# Mutating a minibinder against a Prochlorococcus lactoylglutathione lyase family enzyme

The target is an enzyme of the lactoylglutathione lyase family from the marine cyanobacterium Prochlorococcus. Its site consists mainly of beta strands, which offer backbone hydrogen bonds and nonpolar side chains, with loops and helices around them.

Target sequence: MPLMNINFVIASENPKELSDFYAKVNSDKANKGLNATHYFISINNRSKIHFYRPNENHEWQRKGNSTSLCFQGEPSEDPSKMIERWISEILKIGGSVMGIPKLANFGAEQWILDPEGNKFLILVPYLSKGSDLDALM

Starting binder, 63 residues: MRVYVIARLPNGEKVALPLDSDTLRVLSAEKNPDLSRGYFDATVEIDGKELPVRLPLADAFLN

Folding the sequences together gives this model.
């Protein structure tokens, strides 16, 4: 029975630095891959987010596109306050915001641009909604 | 790390798939998808239930 794992690739001019950005967003650590132009972050033992520098053999596949990634922070009694704190930390490490925070019944969410212009989502749920994300999106 | 992929159901509704979950498995996936669509079809299993999903081609891949 074949096992398939979902992985991600983000083309990056500066893989080490961009992987460090995403690692810091998640209080995690980036790992060096096969060479100096490849880094990754492990999601679990089966799936990774890879950061590659394009070259003559591997051209830019999808520049400037949004990612499909959503990172969830700790559930909170005050998601708006906590997401603003998270945004503040992200700004310090080179990220920027897209639009304004959206507060919904499941929590607060914000679209973020990484230092190279890729879009991803962050989310802080209410304490009672921490495991029910798919039901609310 | 708590991370989700934002995918779509066949009816177009969004679904967040918990990538860090031990109970998420990819059962099957479309081979050689048409790149112009921006997604590929797959069937995942979450907590013992099968769910057809459309995974984004821009940044997601299976190995």
């Amino acid at each position: 029975m074949p096992l398939m794992n979902i992985n991600f690739v983000i083309a990056s001019e500066n893989p080490k630095e961009l992987s460090d950005f995403y690692a810091k967003v998640n209080s995690d650590k980036a790992n060096k891959g096969l060479n100096a132009t490849h880094y990754f972050i492990s999601i679990n033992n089966r799936s990774k987010i890879h950061f590659y520098r394009p070259n003559e053999n591997h051209e830019w596949q999808r520049k400037g596109n949004s990612t499909s990634l959503c990172f969830q922070g700790e559930p909170s009694e005050d998601p708006s306050k906590m997401i603003e704190r998270w945004i503040s930390e992200i700004l310090k490490i080179g990220g920027s915001v897209m639009g304004i925070p959206k507060l919904a019944n499941f929590g607060a969410e914000q679209w973020i641009l990484d230092p190279e212009g890729n879009k991803f989502l962050i989310l802080v749920p209410y304490l009672s909604k921490g495991s029910d994300l798919d039901a609310l999106m | 790390m708590r991370v989700y992929v934002i995918a779509r159901l066949p009816n177009g509704e969004k679904v967040a798939l918990p990538l860090d979950s031990d109970t998420l498995r990819v059962l099957s996936a479309e081979k050689n998808p048409d790149l112009s669509r921006g997604y590929f079809d797959a069937t995942v299993e979450i907590d013992g239930k099968e769910l057809p999903v459309r995974l984004p081609l821009a940044d997601a891949f299976l190995n």

At the start, binder residues 2 to 6 pair with the target strand running from Ser68 to Gln72, and binder residues 59 to 63 pair with the target strand from Asn5 to Val9. Each variant is compared with the parent sequence, meaning the best design up to that point. All structures and effects described here are a model's predictions, plausible but untested by experiment.

## D59N

Binder Asp59, in a loop, rests against target Phe8 and hydrogen bonds with target Val9 and Ser68. What happens when it becomes a neutral asparagine?

Result: Predicted affinity is higher, and D59N joins the parent sequence. Asn59 gives up the bonds to target Ser68 but adds a hydrogen bond to the backbone of target Val9 and a contact with target Thr67. Unlike aspartate, the amide can donate a hydrogen bond, which probably suits this stretch of backbone.

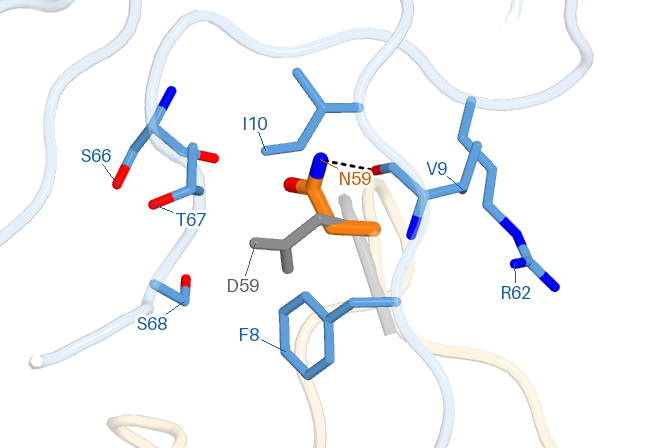
D59N near target Phe8, Val9, Thr67 and Ser68, with the old side chain in gray, the new one in orange and target residues in blue. Throughout, dashed lines are the polar contacts of just the one model drawn; the text goes by what most predictions agree on, which may be fewer bonds.

## D20H

Binder Asp20 lies in a loop and only grazes target Ile43 and Asn44. Does histidine make a difference here?

Result: The variant has higher predicted affinity and becomes the parent sequence. His20 touches the same residues just as lightly, and binder Pro56 loses contact with target Phe8, so the contacts do not explain the gain.

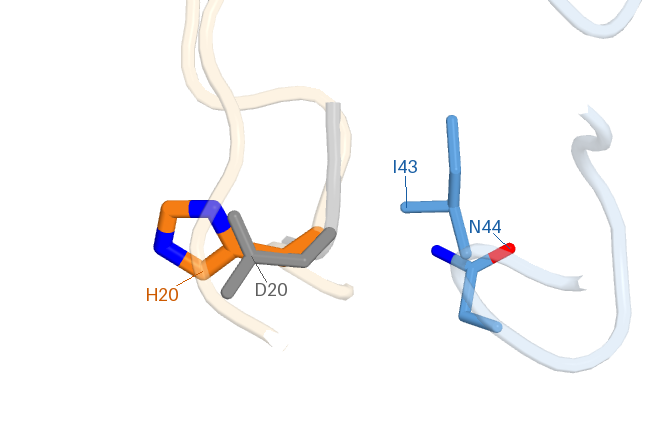
D20H beside target Ile43 and Asn44.

## V15F and L24Y

Binder Val15, in strand 2, lightly touches target Ala135, while binder Leu24, in strand 3, brushes target Ile6 and Arg46. How do aromatic rings fare at both positions?

Result: Predicted affinity is lower, and neither mutation is kept. Binder Tyr24 lies against target Ile6 and makes a backbone hydrogen bond to target Arg46. However, binder Phe15 finds no lasting contact, and binder Arg25 loses target Leu3. Either mutation could be responsible.

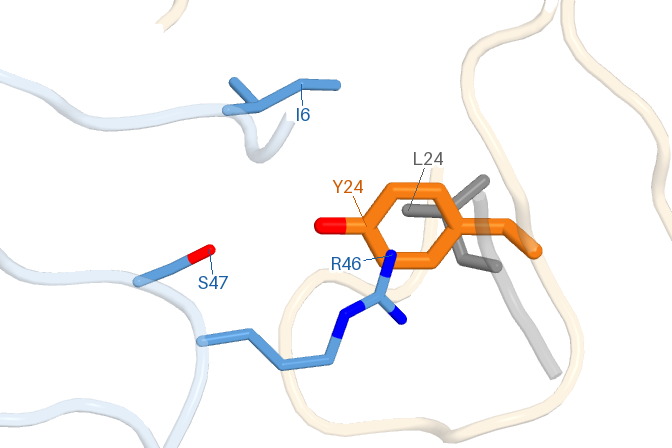
L24Y with target Ile6, Arg46 and Ser47.

## F61L

In strand 6, binder Phe61 pairs with the backbone of target Asn7 and nestles among target Asn7, Phe8, Val9 and His50. What does leucine do in its place?

Result: Leucine gives lower predicted affinity, so Phe61 stays. The backbone bond survives, but the side chain now packs only against target Val9. The broad aromatic ring appears to cover a surface that leucine cannot span.

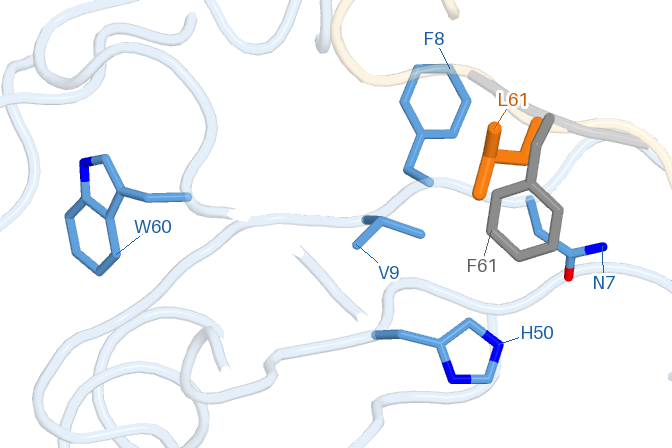
F61L among target Asn7, Phe8, Val9 and His50.

## D22W and A58Y

Binder Asp22 forms a salt bridge with target Arg46, whereas binder Ala58 has no regular partner on the target. What follows when these loop residues become tryptophan and tyrosine?

Result: Predicted affinity is much lower, and the parent sequence stands. Binder Trp22 meets target Asn45 and Arg46, and binder Tyr58 reaches target Gln61, Lys63 and Gly64. The salt bridge disappears, as does packing against target Thr67 and Ser68. These losses may outweigh the added surface, though the cost cannot be assigned to one mutation.

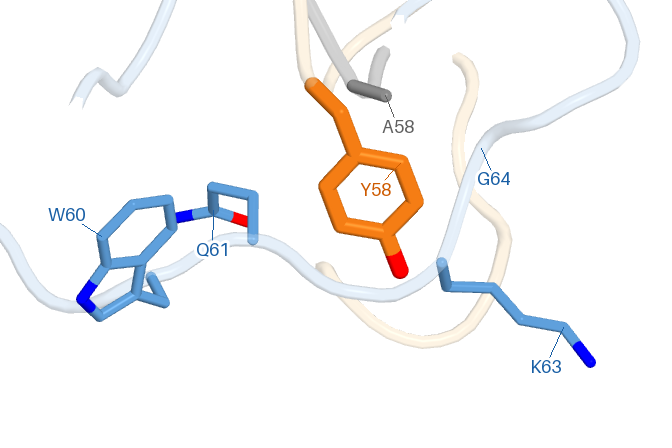
A58Y near target Gln61, Lys63 and Gly64.

## P18Y and P56R

Binder Pro18, in strand 2, makes no consistent target contact, and binder Pro56, in strand 5, sits against target Ser68. How does the design respond to tyrosine and arginine?

Result: The pair is dropped, with far lower predicted affinity. The model cannot place this variant reliably, leaving no contacts to interpret. Proline restricts the backbone, so one or both prolines may help hold the binder's shape.

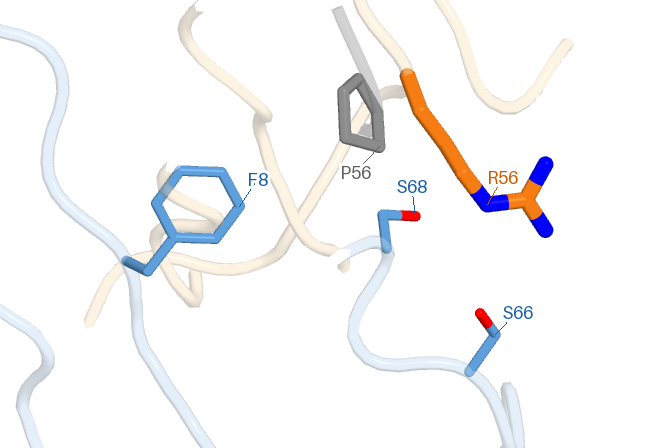
P56R near target Phe8, Ser66 and Ser68, with the variant superimposed on the parent's pose.

## L35V

Binder Leu35 is a loop residue that just reaches target Arg62. Does the shorter valine change anything?

Result: Predicted affinity is essentially unchanged, and the parent sequence keeps Leu35. Val35 has no persistent target contact, which suggests that the original touch contributes little.

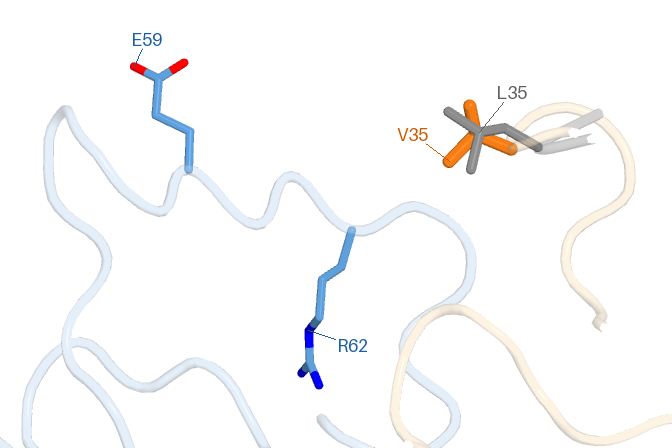
L35V with target Glu59 and Arg62.

## A16K and L62V

Binder Ala16, in strand 2, contacts target Leu133, and binder Leu62, in strand 6, lies against target Met4 and Ile6. What comes of lysine at the first position and valine at the second?

Result: Together they give higher predicted affinity, and both are carried forward. Binder Lys16 forms a salt bridge with target Glu109, touches target Cys70 and Met137, and bonds to the latter's backbone. Binder Val62 keeps leucine's partners. Elsewhere, binder Tyr4, Val15 and Leu55 gain contacts, while binder Arg25 and Asn59 lose some. The new charge pair is a plausible cause, but neither mutation is tested alone.

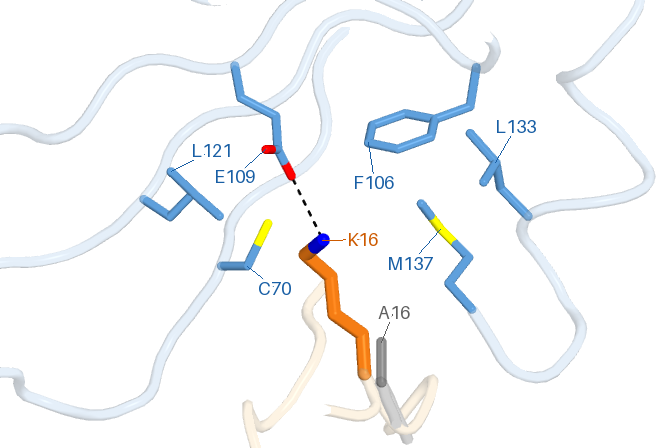
A16K among target Cys70, Glu109, Leu133 and Met137.

## V26E

Binder Val26, in strand 3, rests on target Met4 and Ile6. What is the effect of glutamate here?

Result: Predicted affinity is far lower, so Val26 remains. Glu26 only skims target Met4, and the binder loses contacts with target Asn44, Asp134 and Met137. A carboxylate probably pays to shed water beside this nonpolar patch and finds no partner in return.

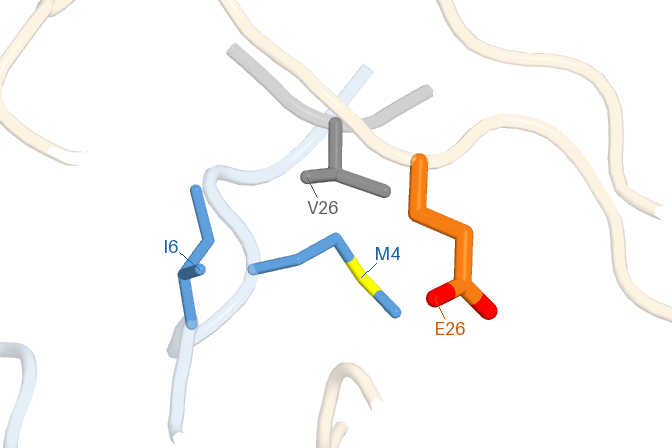
V26E beside target Met4 and Ile6.

## A60V

The methyl group of binder Ala60, in strand 6, is a small side chain, and this residue contacts target Phe8. How does valine compare?

Result: The variant has lower predicted affinity and is set aside. Val60 still meets target Phe8, and binder Asn59 regains that contact, but binder Ile-sized Leu19 loses it. Binder Met1 and Lys16 also lose interactions. The branched side chain may nudge the surrounding interface out of position.

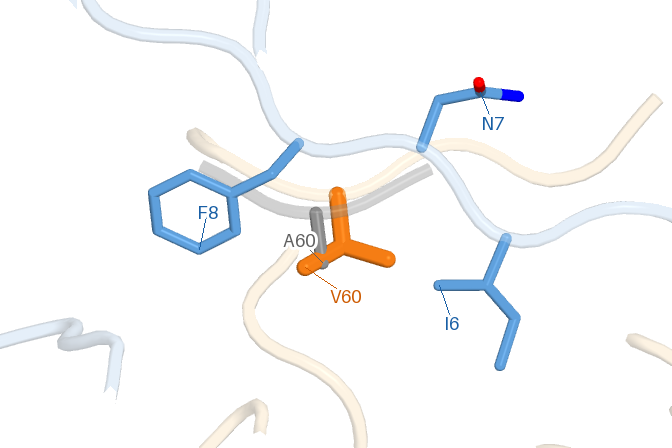
A60V with target Ile6, Asn7 and Phe8.

## N63D

Binder Asn63 ends strand 6, pairing with the backbone of target Asn5 and hydrogen bonding to target Asn7. What happens when its amide becomes an acid?

Result: Predicted affinity is much lower, and Asn63 is retained. Asp63 keeps both interactions, so the local contacts do not account for the drop, although more distant ones with target Asp134 and Met137 are lost. Extra negative charge at the chain's end may be costly beside these neutral partners.

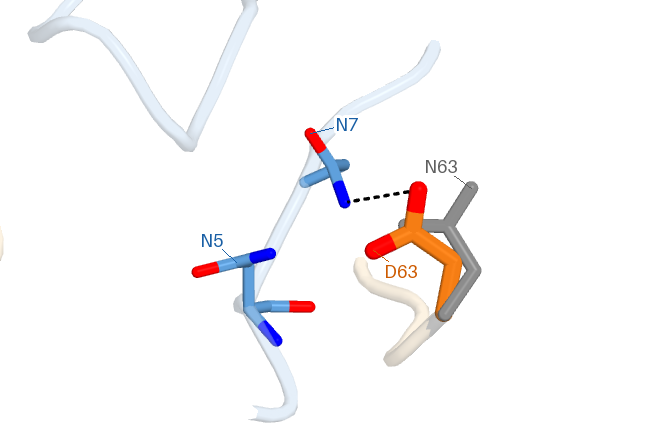
N63D next to target Asn5 and Asn7.

## L27F

Binder Leu27, in strand 3, makes only glancing contact with target Met4. What does phenylalanine bring?

Result: It brings far lower predicted affinity and is not kept. No dependable bound arrangement emerges. The ring might disturb the binder's own packing or its approach to the target, but there are no contacts to settle this.

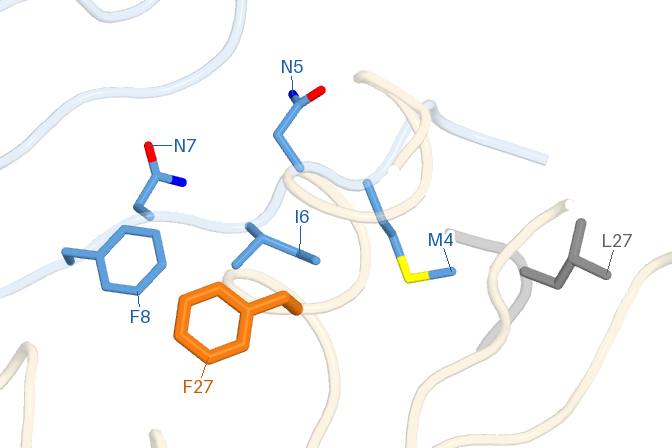
L27F near target Met4, Asn5 and Ile6, with the variant overlaid on the parent's pose.

## L19I

From a loop, binder Leu19 reaches target Ile6, Phe8 and Ile43, and it makes a backbone hydrogen bond to target Asn44. Does its isomer isoleucine behave differently?

Result: Predicted affinity is higher, and L19I enters the parent sequence. Ile19 has the same partners. Binder Arg2 gains a salt bridge with target Asp132 and binder Ser21 a backbone hydrogen bond to target Arg46, while binder Lys16, Pro18 and Leu55 lose contacts. Branching closer to the backbone may seat the loop more favorably.

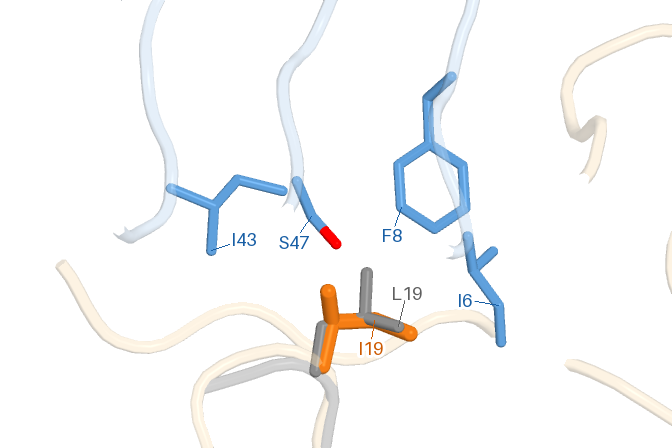
L19I among target Ile6, Phe8 and Ile43.

## A60W and N63T

In strand 6, binder Ala60 touches target Phe8, and binder Asn63 bonds with target Asn5 and Asn7. How do tryptophan and threonine perform together?

Result: With much lower predicted affinity, the variant is discarded. Binder Trp60 contacts target Ile6 as well as Phe8, while binder Thr63 keeps its backbone pairing but loses the bond to target Asn7. The salt bridge of binder Arg2 and a hydrogen bond from binder Asn59 to target Val9 also go. Crowding at position 60, the missing amide at 63, or both could be the cause.

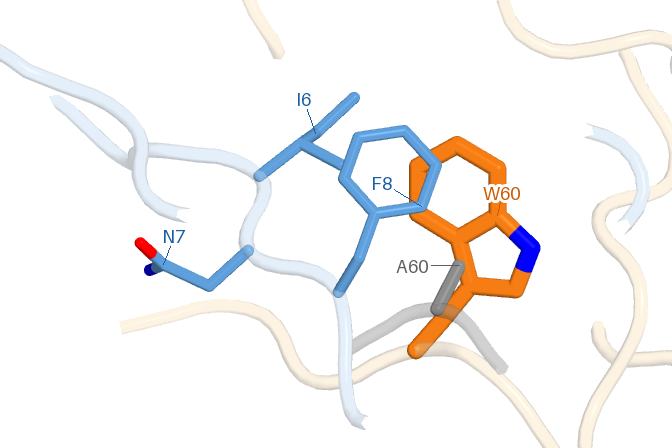
A60W beside target Ile6, Asn7 and Phe8.

## N59R

Binder Asn59 hydrogen bonds with the backbone of target Val9 and leans on target Thr67. What does a long, positively charged arginine do in this loop?

Result: Predicted affinity is lower, so Asn59 stays. Arg59 preserves the backbone pairing and the contact with target Thr67, but its side chain bonds to the backbone of target Ser66 instead of Val9. Since asparagine outperforms both aspartate and arginine, a short, neutral donor seems to fit best.

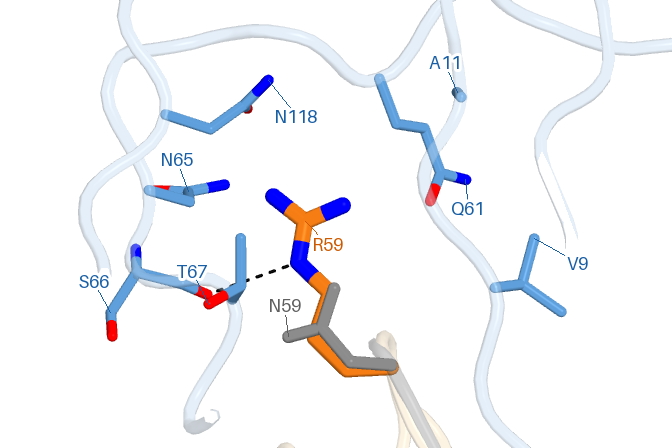
N59R near target Val9, Ser66 and Thr67.

## L55F

Binder Leu55, in strand 5, now has only marginal contact with target Ile6. How does phenylalanine fare there?

Result: The mutation leaves predicted affinity far lower and is not adopted. Phe55 does pack against target Ile6, and binder Lys16 and Phe61 pick up contacts. However, binder Ile6 loses target Cys70, and binder Phe61 loses target His50. The ring may gain its contact by displacing both of the binder's pairing strands.

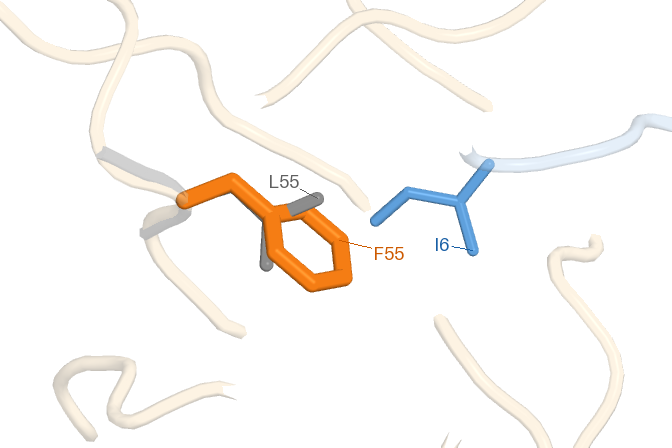
L55F next to target Ile6.

## A60L

Binder Ala60 still sits against target Phe8. What happens with leucine, which is longer than valine and branches farther out?

Result: Predicted affinity is much lower, and Ala60 remains. The model finds no trustworthy placement for the binder. Taken with the valine result, and consistent with the tryptophan variant, this suggests there is little room here beyond a methyl group.

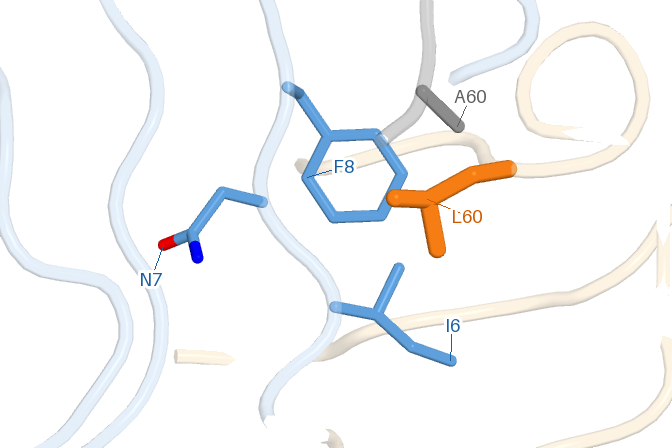
A60L near target Ile6, Asn7 and Phe8, with the variant superimposed on the parent's pose.

## The final design

The best design is the L19I variant, which also carries A16K, D20H, D59N and L62V. Its predicted affinity is far higher than that of the starting binder, and its interface is modelled with confidence.

Final sequence: MRVYVIARLPNGEKVKLPIHSDTLRVLSAEKNPDLSRGYFDATVEIDGKELPVRLPLANAFVN

In this complex, binder His20 and Ser21 both hydrogen bond to target Asp132. The histidine contact is absent when D20H first appears, so it does not explain that earlier gain.

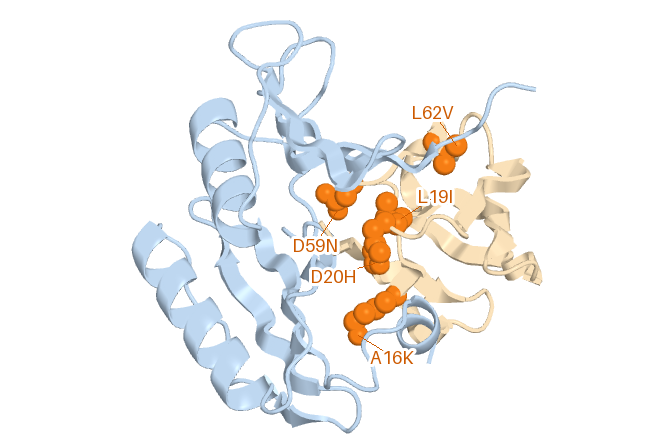
The whole final complex, with the target in pale blue, the binder in pale orange and side chains that differ from the start as orange spheres.

## What this target wants from a binder

The predictions favor a binder that pairs with two target strands. Binder Arg2, Tyr4 and Ile6 bond to the backbone of target Gln72, Cys70 and Ser68, while binder Asn59, Phe61 and Asn63 do the same with target Val9, Asn7 and Asn5. Along this second stretch of the binder, the preferred side chains are neutral amides at 59 and 63, a small alanine at 60 and an aromatic ring at 61.

The nonpolar surface formed by target Met4, Ile6, Phe8 and Ile43 is covered by the branched aliphatic side chains of binder Ile19, Val26 and Val62. Around it, binder Arg2, Lys16 and Asp22 meet opposite charges on target Asp132, Glu109 and Arg46, although no variant isolates the value of these salt bridges.

The predictions disfavor acids at binder positions 20, 26, 59 and 63, arginine at 59, larger residues at 60, phenylalanine at 27 or 55, and replacing the prolines at 18 and 56 together. Bulky side chains often add local contacts in variants whose predicted affinity is lower, so the favored choices are those that fit the available space and preserve the rest of the interface.